Q: The target is the phosphocarrier protein HPr from Desulfovibrionales, and the binder is a nanobody.

Target sequence: MDTQTNVSETQRQYLTRRVCVVNELGLHARPAARLAQEAQKFSSRILLKAGAQEVDAKSILDILTLAARNGCGLEIMASGEDAAQAVEHLARLFRTKFQEG

Starting design: QVQLVESGGGMVQPGGSLRLSCAASGFTVDDFDDSWVRRAPGKGPEWVSTIHSISGEPSYADSVKGRFTISRDNAKNTLYLQMNSLKPEDTALYYCARVVLYPGGPGKIHWGQGTQVTVSS

This is the structural model for those sequences.
Amino acid sequence: MDTQTNVSETQRQYLTRRVCVVNELGLHARPAARLAQEAQKFSSRILLKAGAQEVDAKSILDILTLAARNGCGLEIMASGEDAAQAVEHLARLFRTKFQEG
Amino acid sequence: QVQLVESGGGMVQPGGSLRLSCAASGFTVDDFDDSWVRRAPGKGPEWVSTIHSISGEPSYADSVKGRFTISRDNAKNTLYLQMNSLKPEDTALYYCARVVLYPGGPGKIHWGQGTQVTVSS
Repeated sequence: MDTQTNVSETQRQYLTRRVCVVNELGLHARPAARLAQEAQKFSSRILLKAGAQEVDAKSILDILTLAARNGCGLEIMASGEDAAQAVEHLARLFRTKFQEG
Repeated sequence: QVQLVESGGGMVQPGGSLRLSCAASGFTVDDFDDSWVRRAPGKGPEWVSTIHSISGEPSYADSVKGRFTISRDNAKNTLYLQMNSLKPEDTALYYCARVVLYPGGPGKIHWGQGTQVTVSS
């Protein structure tokens, strides 16, 4: 039994939720801004993951760099006191197309 | 090769107006998001506004909503920020940024050099 590393970078507990981009034009301008602004309401650290790429969900410009198109699967990852509420709230935004119709 | 060049900054009194421009050159991809980001003295970057090249949908920070208007002239490949009802708190170096969705890869961010806006009596 090898010693598990005590370095924090190997163990940080995140609640995760898979979501899909269903907006026809993808995660551009308005949906990206809405996502970041809603994420900023939570104290948790929140990341969005697409494949190997992870970005800060509270940063509009970072979200835009995901280039998440219609049909793209993403993972919401949150850590902190309000992580469960954050994950559920943000997942709802994906399901409702950020109120884009 | 690619370049973003801001202009239109200056000094203006509170309540005044300015229009910033950001001229883009060398870009070959039409799917992008253009943004304005500002840095006040001693502060980190603050997002101001974003517009998507295809949808034309704009978005604004709460602090500027109703006072600032982002727009694009696609024929000139130029981004604008019309700033009305300016306040001293709007004083900052204003940068344009373009996130380009290159085929087969992640989005890539490009920055201009910034243009100074000073709102003072």

How does this design sit on the target?

A: All structures and outcomes here are computed rather than measured, with each effect drawn from a comparison of predicted interfaces. Numbering runs sequentially along each chain, not by an antibody scheme.

Around the target's His28, Ala29 and Arg30 sit the binder's Asp33 from CDR1 and Thr50, His52 and Glu57 from CDR2. In CDR3, Val99 and Ile109 cover a largely hydrophobic target helix carrying Leu61, Leu64 and Thr65, and Gly107 forms a backbone-to-backbone hydrogen bond with Thr65. From the framework, Trp47 rests on target Ala33 and Ile60, and Trp111 on Leu61.

Q: If the L101V variant were made, would it lose grip on the target?

A: No, its grip is predicted to tighten. In CDR3, Leu101 lies against target His28 and Ala67, while the shorter valine keeps only Ala67. That lost contact does not by itself explain the gain. The edit is carried forward.

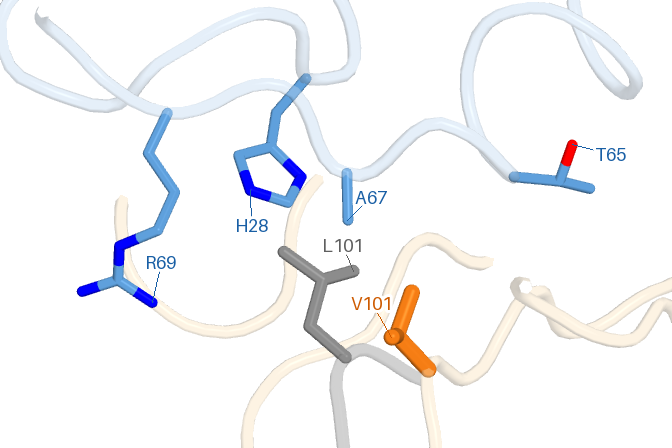
L101V near target His28, Thr65, Ala67 and Arg69, with the old side chain gray, the new one orange and target residues blue. These views use one predicted model apiece and draw its polar contacts as dashes; the text goes by what most predictions agree on, which may be fewer bonds.

Q: Is the D33Y variant of that design going to bind worse?

A: No, better, by prediction. Binder Asp33 hydrogen-bonds to target His28 and the Ala29 backbone. Tyrosine gives up those bonds and lies against Ala29 and Leu64, a nonpolar patch that probably suits a ring better than a charge. Elsewhere, binder Glu57 gains a hydrogen bond to His28 and Val99 reaches target Leu61, while binder His52 and Val101 lose packing. This becomes the best design so far.

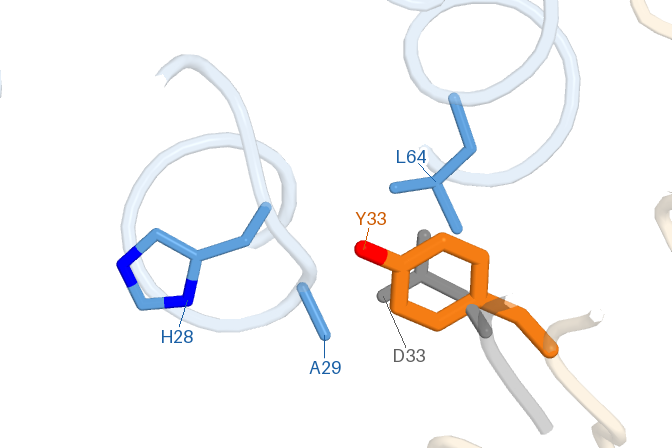
D33Y beside target His28, Ala29 and Leu64.

Q: Does S59Y weaken or strengthen binding?

A: Neither; predicted binding is steady. Ser59 in CDR2 only grazes target Ala29 and Arg30, and tyrosine settles against both. However, binder Trp47 loses target Ala33 and Glu57 loses its bond to target His28, which may cancel the benefit. Serine stays.

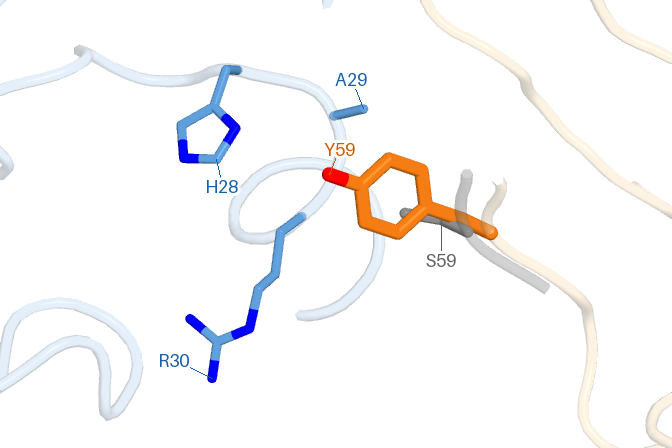
S59Y beside target His28, Ala29 and Arg30.

Q: Is the P58T variant a weaker or stronger partner for the target?

A: Stronger, it appears from the prediction. Pro58 in CDR2 brushes target Arg30, and threonine makes no lasting contact. Its neighbour Glu57, though, now lies against target Ala29 and hydrogen-bonds to the backbone of Ala29 and Arg30. Removing the rigid proline may let the loop settle closer. The edit is kept.

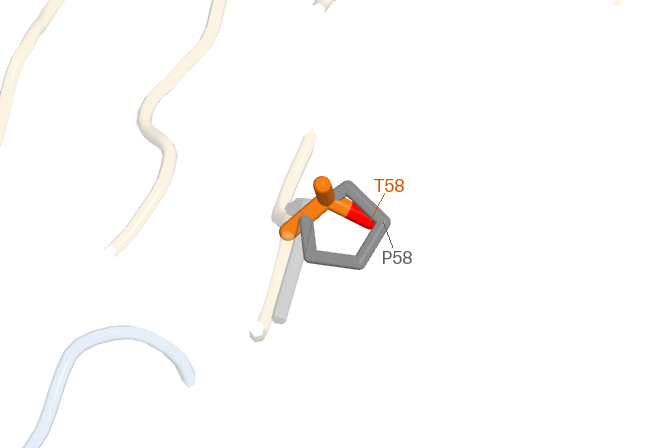
P58T, with no target residue near enough to be drawn.

Q: If the E57I variant were made, would its grip loosen?

A: No, its modelled grip stays about the same. Binder Glu57 has hydrogen bonds to target His28 and the nearby backbone, plus a salt bridge with Arg30. Isoleucine trades these for packing against His28 and Arg30. Binder Tyr33 also reaches His28 and the Thr58 backbone bonds to Arg30, perhaps making up the difference. Glutamate stays.

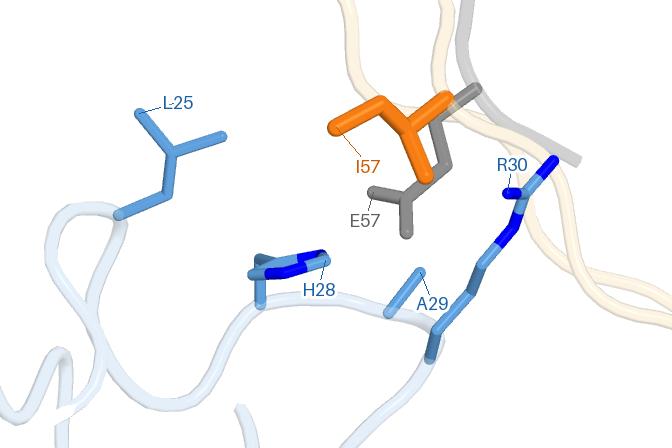
E57I among target Leu25, His28, Ala29 and Arg30.

Q: Is the S59H variant going to bind the target worse?

A: Yes, far worse in the prediction, so it is set aside. Histidine presses on target Ala29 and Arg30, while binder Glu57 loses its packing on His28 and Ala29 and its bond to the Ala29 backbone. That disturbance may be the cost. Size alone is an unlikely reason, since tyrosine is tolerated here, albeit in a design with Pro58.

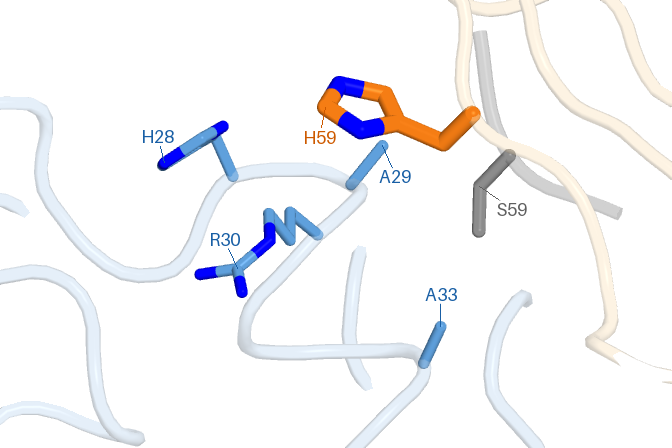
S59H beside target His28, Ala29, Arg30 and Ala33.

Q: Do Y33F, E57D, S59K and G107D together weaken or strengthen binding?

A: They greatly weaken predicted binding and are dropped. The edits touch all three CDRs, and the design has no reliable placement on the target, so there are no new contacts to read and no single edit to blame.

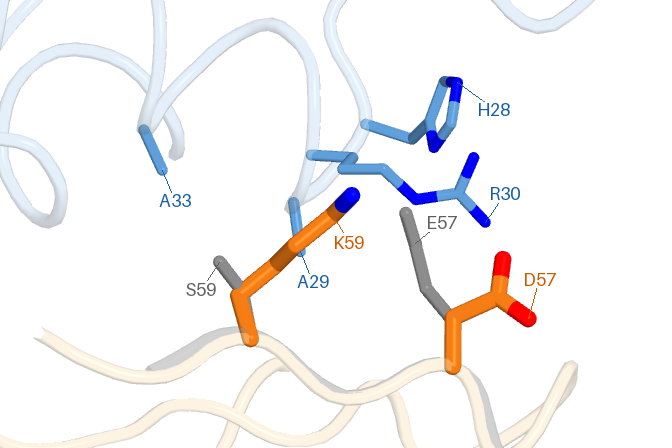
E57D and S59K laid onto the earlier design's pose, near target His28, Ala29, Arg30 and Ala33.

Q: Is the Y33H variant a weaker or stronger partner?

A: Weaker, as modelled. Histidine touches target Ala29 and Leu64 just as tyrosine does, while binder Glu57 shifts its packing from Ala29 to Arg30. A smaller, more polar ring probably covers this nonpolar patch less well. Tyrosine stays.

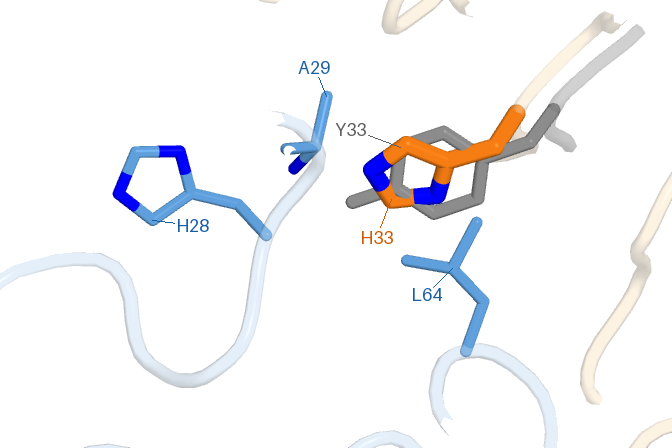
Y33H beside target His28, Ala29 and Leu64.

Q: If a design with Y33L, E57I, S59I and G107I were made, would it lose grip?

A: Yes, its grip is expected to loosen sharply, and it is not kept. No dependable pose emerges to explain why. E57I alone is about neutral, which points to the other edits or to the combination.

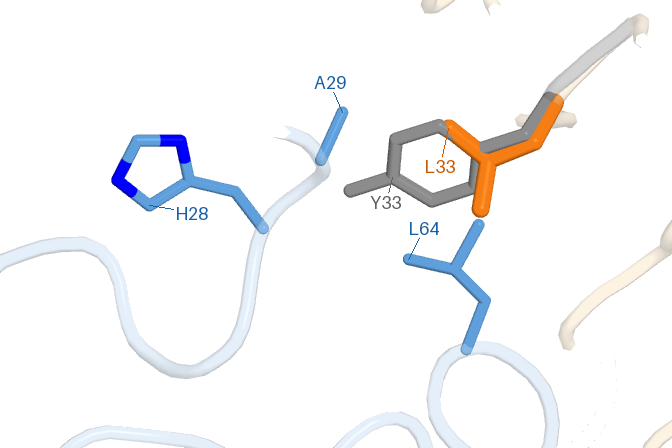
Y33L laid onto the earlier design's pose, near target His28, Ala29 and Leu64.

Q: Is the G107M variant going to bind worse?

A: Yes, it is predicted to bind far worse. Gly107 holds the CDR3 backbone against that of target Thr65, and with methionine the binder cannot be placed with confidence. Glycine, lacking a side chain, may permit a close approach or a loop shape that other residues resist. It stays.

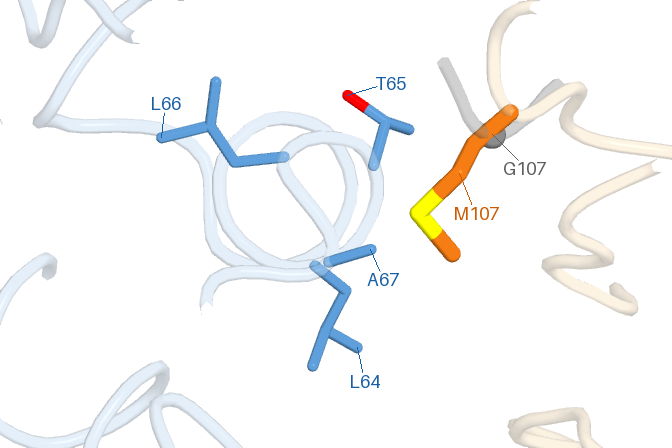
G107M near target Leu64, Thr65, Leu66 and Ala67.

Q: Does S35F weaken or strengthen binding to the target?

A: It weakens computed binding severely. The small Ser35 of CDR1 sits against target Leu61, and the phenylalanine design finds no convincing pose. There is probably no room for a ring here, and serine is retained.

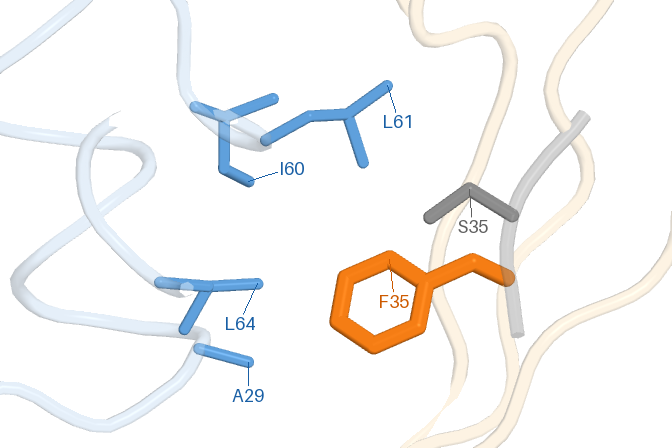
S35F near target Ala29, Ile60, Leu61 and Leu64.

Q: Is a design with I54G, E57D, V99I and I109R a weaker or stronger partner?

A: Much weaker, the prediction suggests. Binder position 54 remains out of contact. Asp57 keeps bonds to target His28 and Arg30 but loses Ala29, and Ile99 loses target Thr65. Where Ile109 simply rests on target Leu61 and Thr65, arginine hydrogen-bonds to both and forms a salt bridge with Asp62. Added polar bonds evidently do not guarantee a better design, though no edit can be singled out. None is kept.

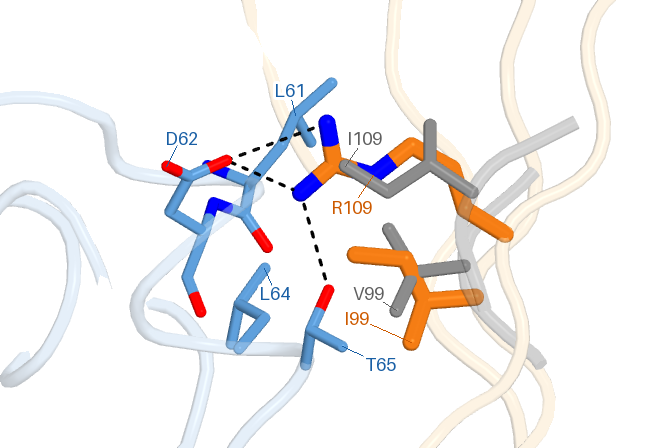
I109R and V99I beside target Leu61, Asp62, Leu64 and Thr65.

Q: Would a design with Y33F, S35N, G107M and I109R lose grip on the target?

A: Yes, its predicted grip loosens greatly, and it is discarded. It has no trustworthy pose. G107M does similar damage alone and could be enough, so little can be learned about the other edits.

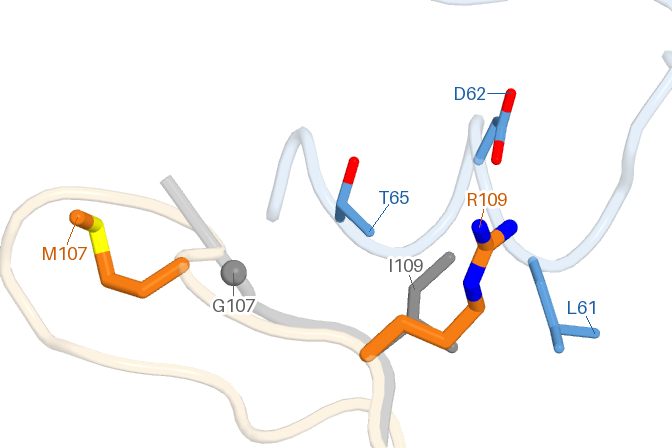
I109R and G107M laid onto the earlier design's pose, near target Leu61, Asp62 and Thr65.

Q: Is a design with Y33F, E57M, S59W and V99M going to bind worse?

A: Yes, far worse by prediction, so it is also dropped. It removes the binder's Glu57 carboxylate and adds bulk at positions 59 and 99, but its placement is too uncertain for contacts to show which change matters.

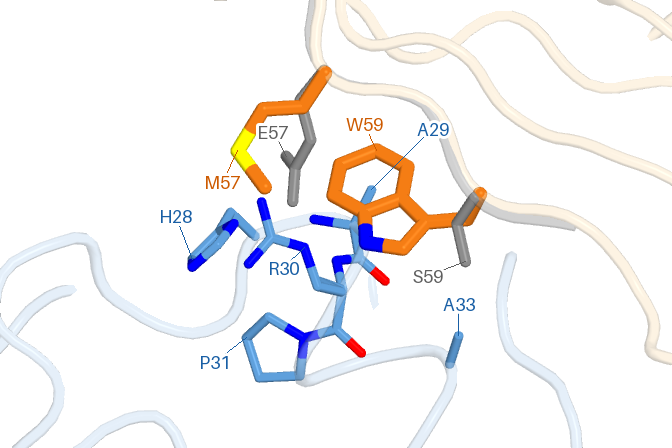
E57M and S59W laid onto the earlier design's pose, near target His28, Ala29, Arg30, Pro31 and Ala33.

Q: Does G107T weaken or strengthen binding?

A: It weakens modelled binding greatly. Threonine lies against target Thr65, but glycine's backbone hydrogen bond is gone. New contacts from binder Glu57 and Thr58 to target Arg30 do not compensate. Taken with methionine, this suggests that the position needs glycine, which stays.

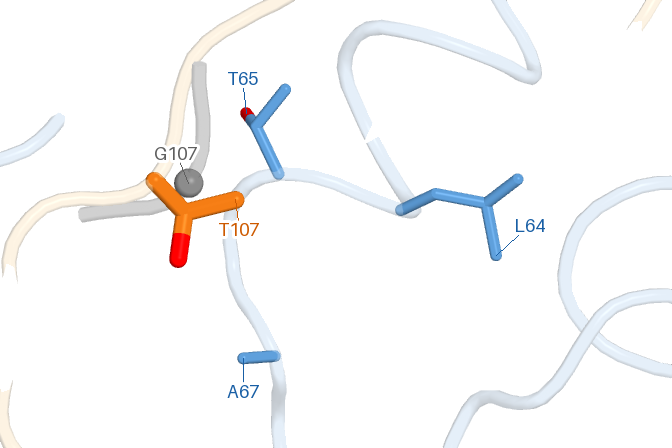
G107T beside target Leu64, Thr65 and Ala67.

Q: Is the I54K variant a weaker or stronger partner for the target?

A: Apparently neither, as computed. Both side chains at this CDR2 position lack steady target contact, which probably explains the tolerance. The binder's Thr58 backbone gains a bond to target Arg30 and its Pro106 meets target Gln53, with no clear benefit. Isoleucine stays.

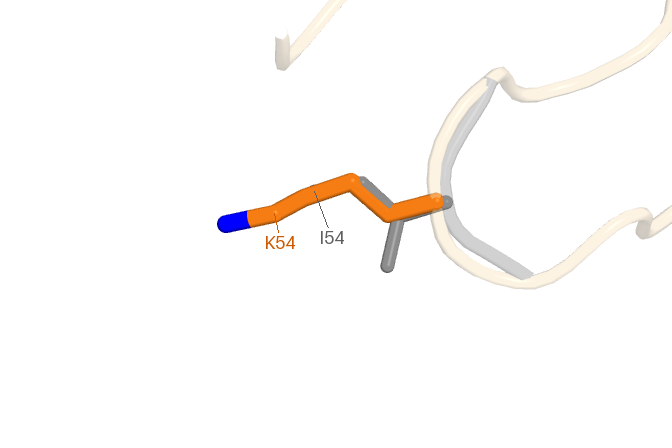
I54K, with no target residue close enough to be shown.

Q: If a design with E57V, S59M, A97I and G107L were made, would it lose grip?

A: Yes, its grip is predicted to loosen greatly, and the edits are left behind. Valine cannot make the side-chain hydrogen bonds of binder Glu57, and isoleucine adds bulk where Ala97 of CDR3 skims target Leu61. With no reliable pose, the contacts cannot settle the cause, though the loss of Gly107 is a likely contributor given the single edits there.

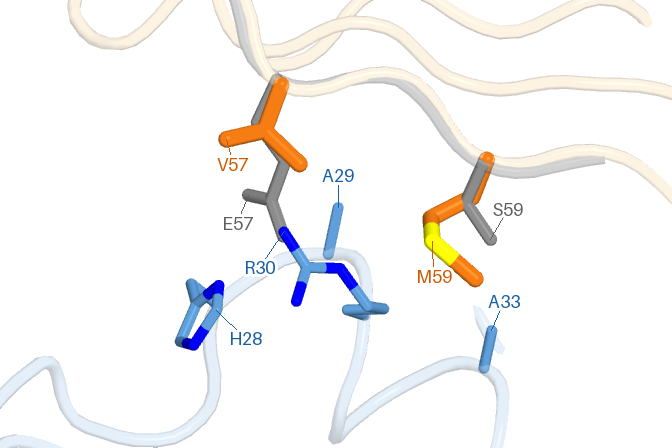
E57V and S59M laid onto the earlier design's pose, near target His28, Ala29, Arg30 and Ala33.

Q: Is a design with T50V, S55D, V101L and K108R going to bind the target worse?

A: No, it is predicted to bind better. In CDR2, Val50 grazes target Ile60 as well as the Ala29 and Leu64 that threonine brushes, and Asp55, like serine, makes no steady contact. In CDR3, the restored Leu101 lightly touches target Leu64 in addition to Ala67, and Arg108 just reaches target Thr65. These faint contacts may add up, but they do not clearly explain the gain or credit any one edit. All four are carried forward.

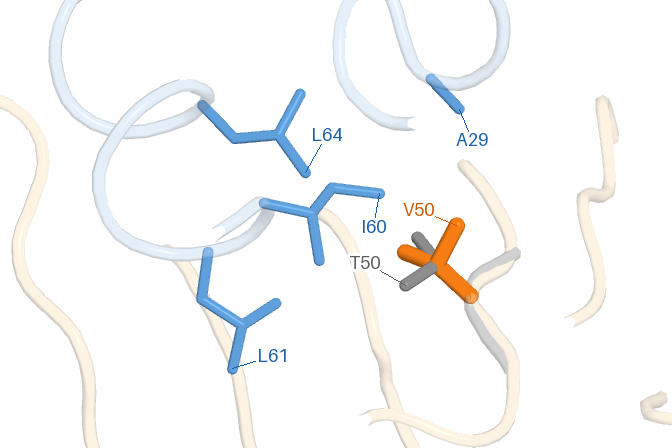
T50V near target Ala29, Ile60, Leu61 and Leu64.

Q: Does S59N weaken or strengthen binding to the target?

A: Neither; computed binding is about level with the best design so far. Binder Ser59 brushes target Ala29 and Ala33, and asparagine touches target Arg30 and Ala33 just as lightly. Trading one faint contact for another probably changes little, and serine stays.

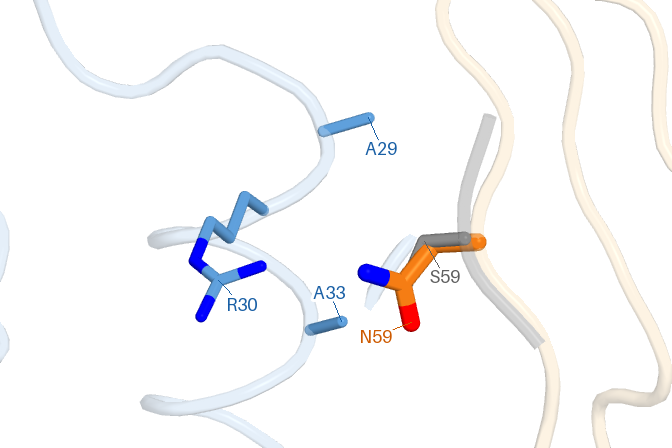
S59N beside target Ala29, Arg30 and Ala33.

Q: Which design ranks best overall?

A: It is the one that differs from the start by D33Y, T50V, S55D, P58T and K108R, with leucine back at position 101. It is predicted to bind far better than the start, and its interface is modelled with confidence.

Final design: QVQLVESGGGMVQPGGSLRLSCAASGFTVDDFYDSWVRRAPGKGPEWVSVIHSIDGETSYADSVKGRFTISRDNAKNTLYLQMNSLKPEDTALYYCARVVLYPGGPGRIHWGQGTQVTVSS

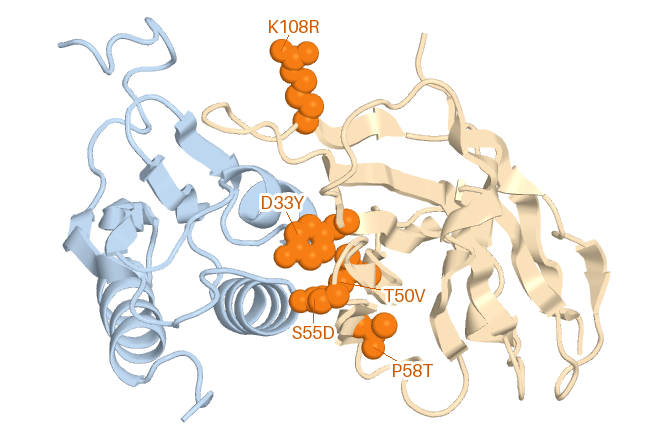
The whole final complex, with the target pale blue, the binder pale orange and the side chains that differ from the start as orange spheres.

Q: What does this target want from a binder?

A: The predictions favor mostly nonpolar cover for the target helix bearing Ile60, Leu61, Leu64 and Thr65, supplied by binder Trp47, Val99, Ile109 and Trp111. At binder position 33 they prefer tyrosine to aspartate or histidine for spanning target Ala29 and Leu64. They also favor keeping two binder positions small: serine at 35, against target Leu61, and glycine at 107, whose backbone bonds to that of target Thr65.

At target His28, Ala29 and Arg30, binder Glu57 supplies hydrogen bonds, and the design fares better with threonine than proline next to it. Isoleucine does about as well at 57, so the charge seems dispensable.

The predictions argue against a side chain at binder position 107, a bulky ring at 35 and histidine at 59. They also give reason to judge an edit by its effect on the whole interface, since a new contact can come at the expense of a neighbour's.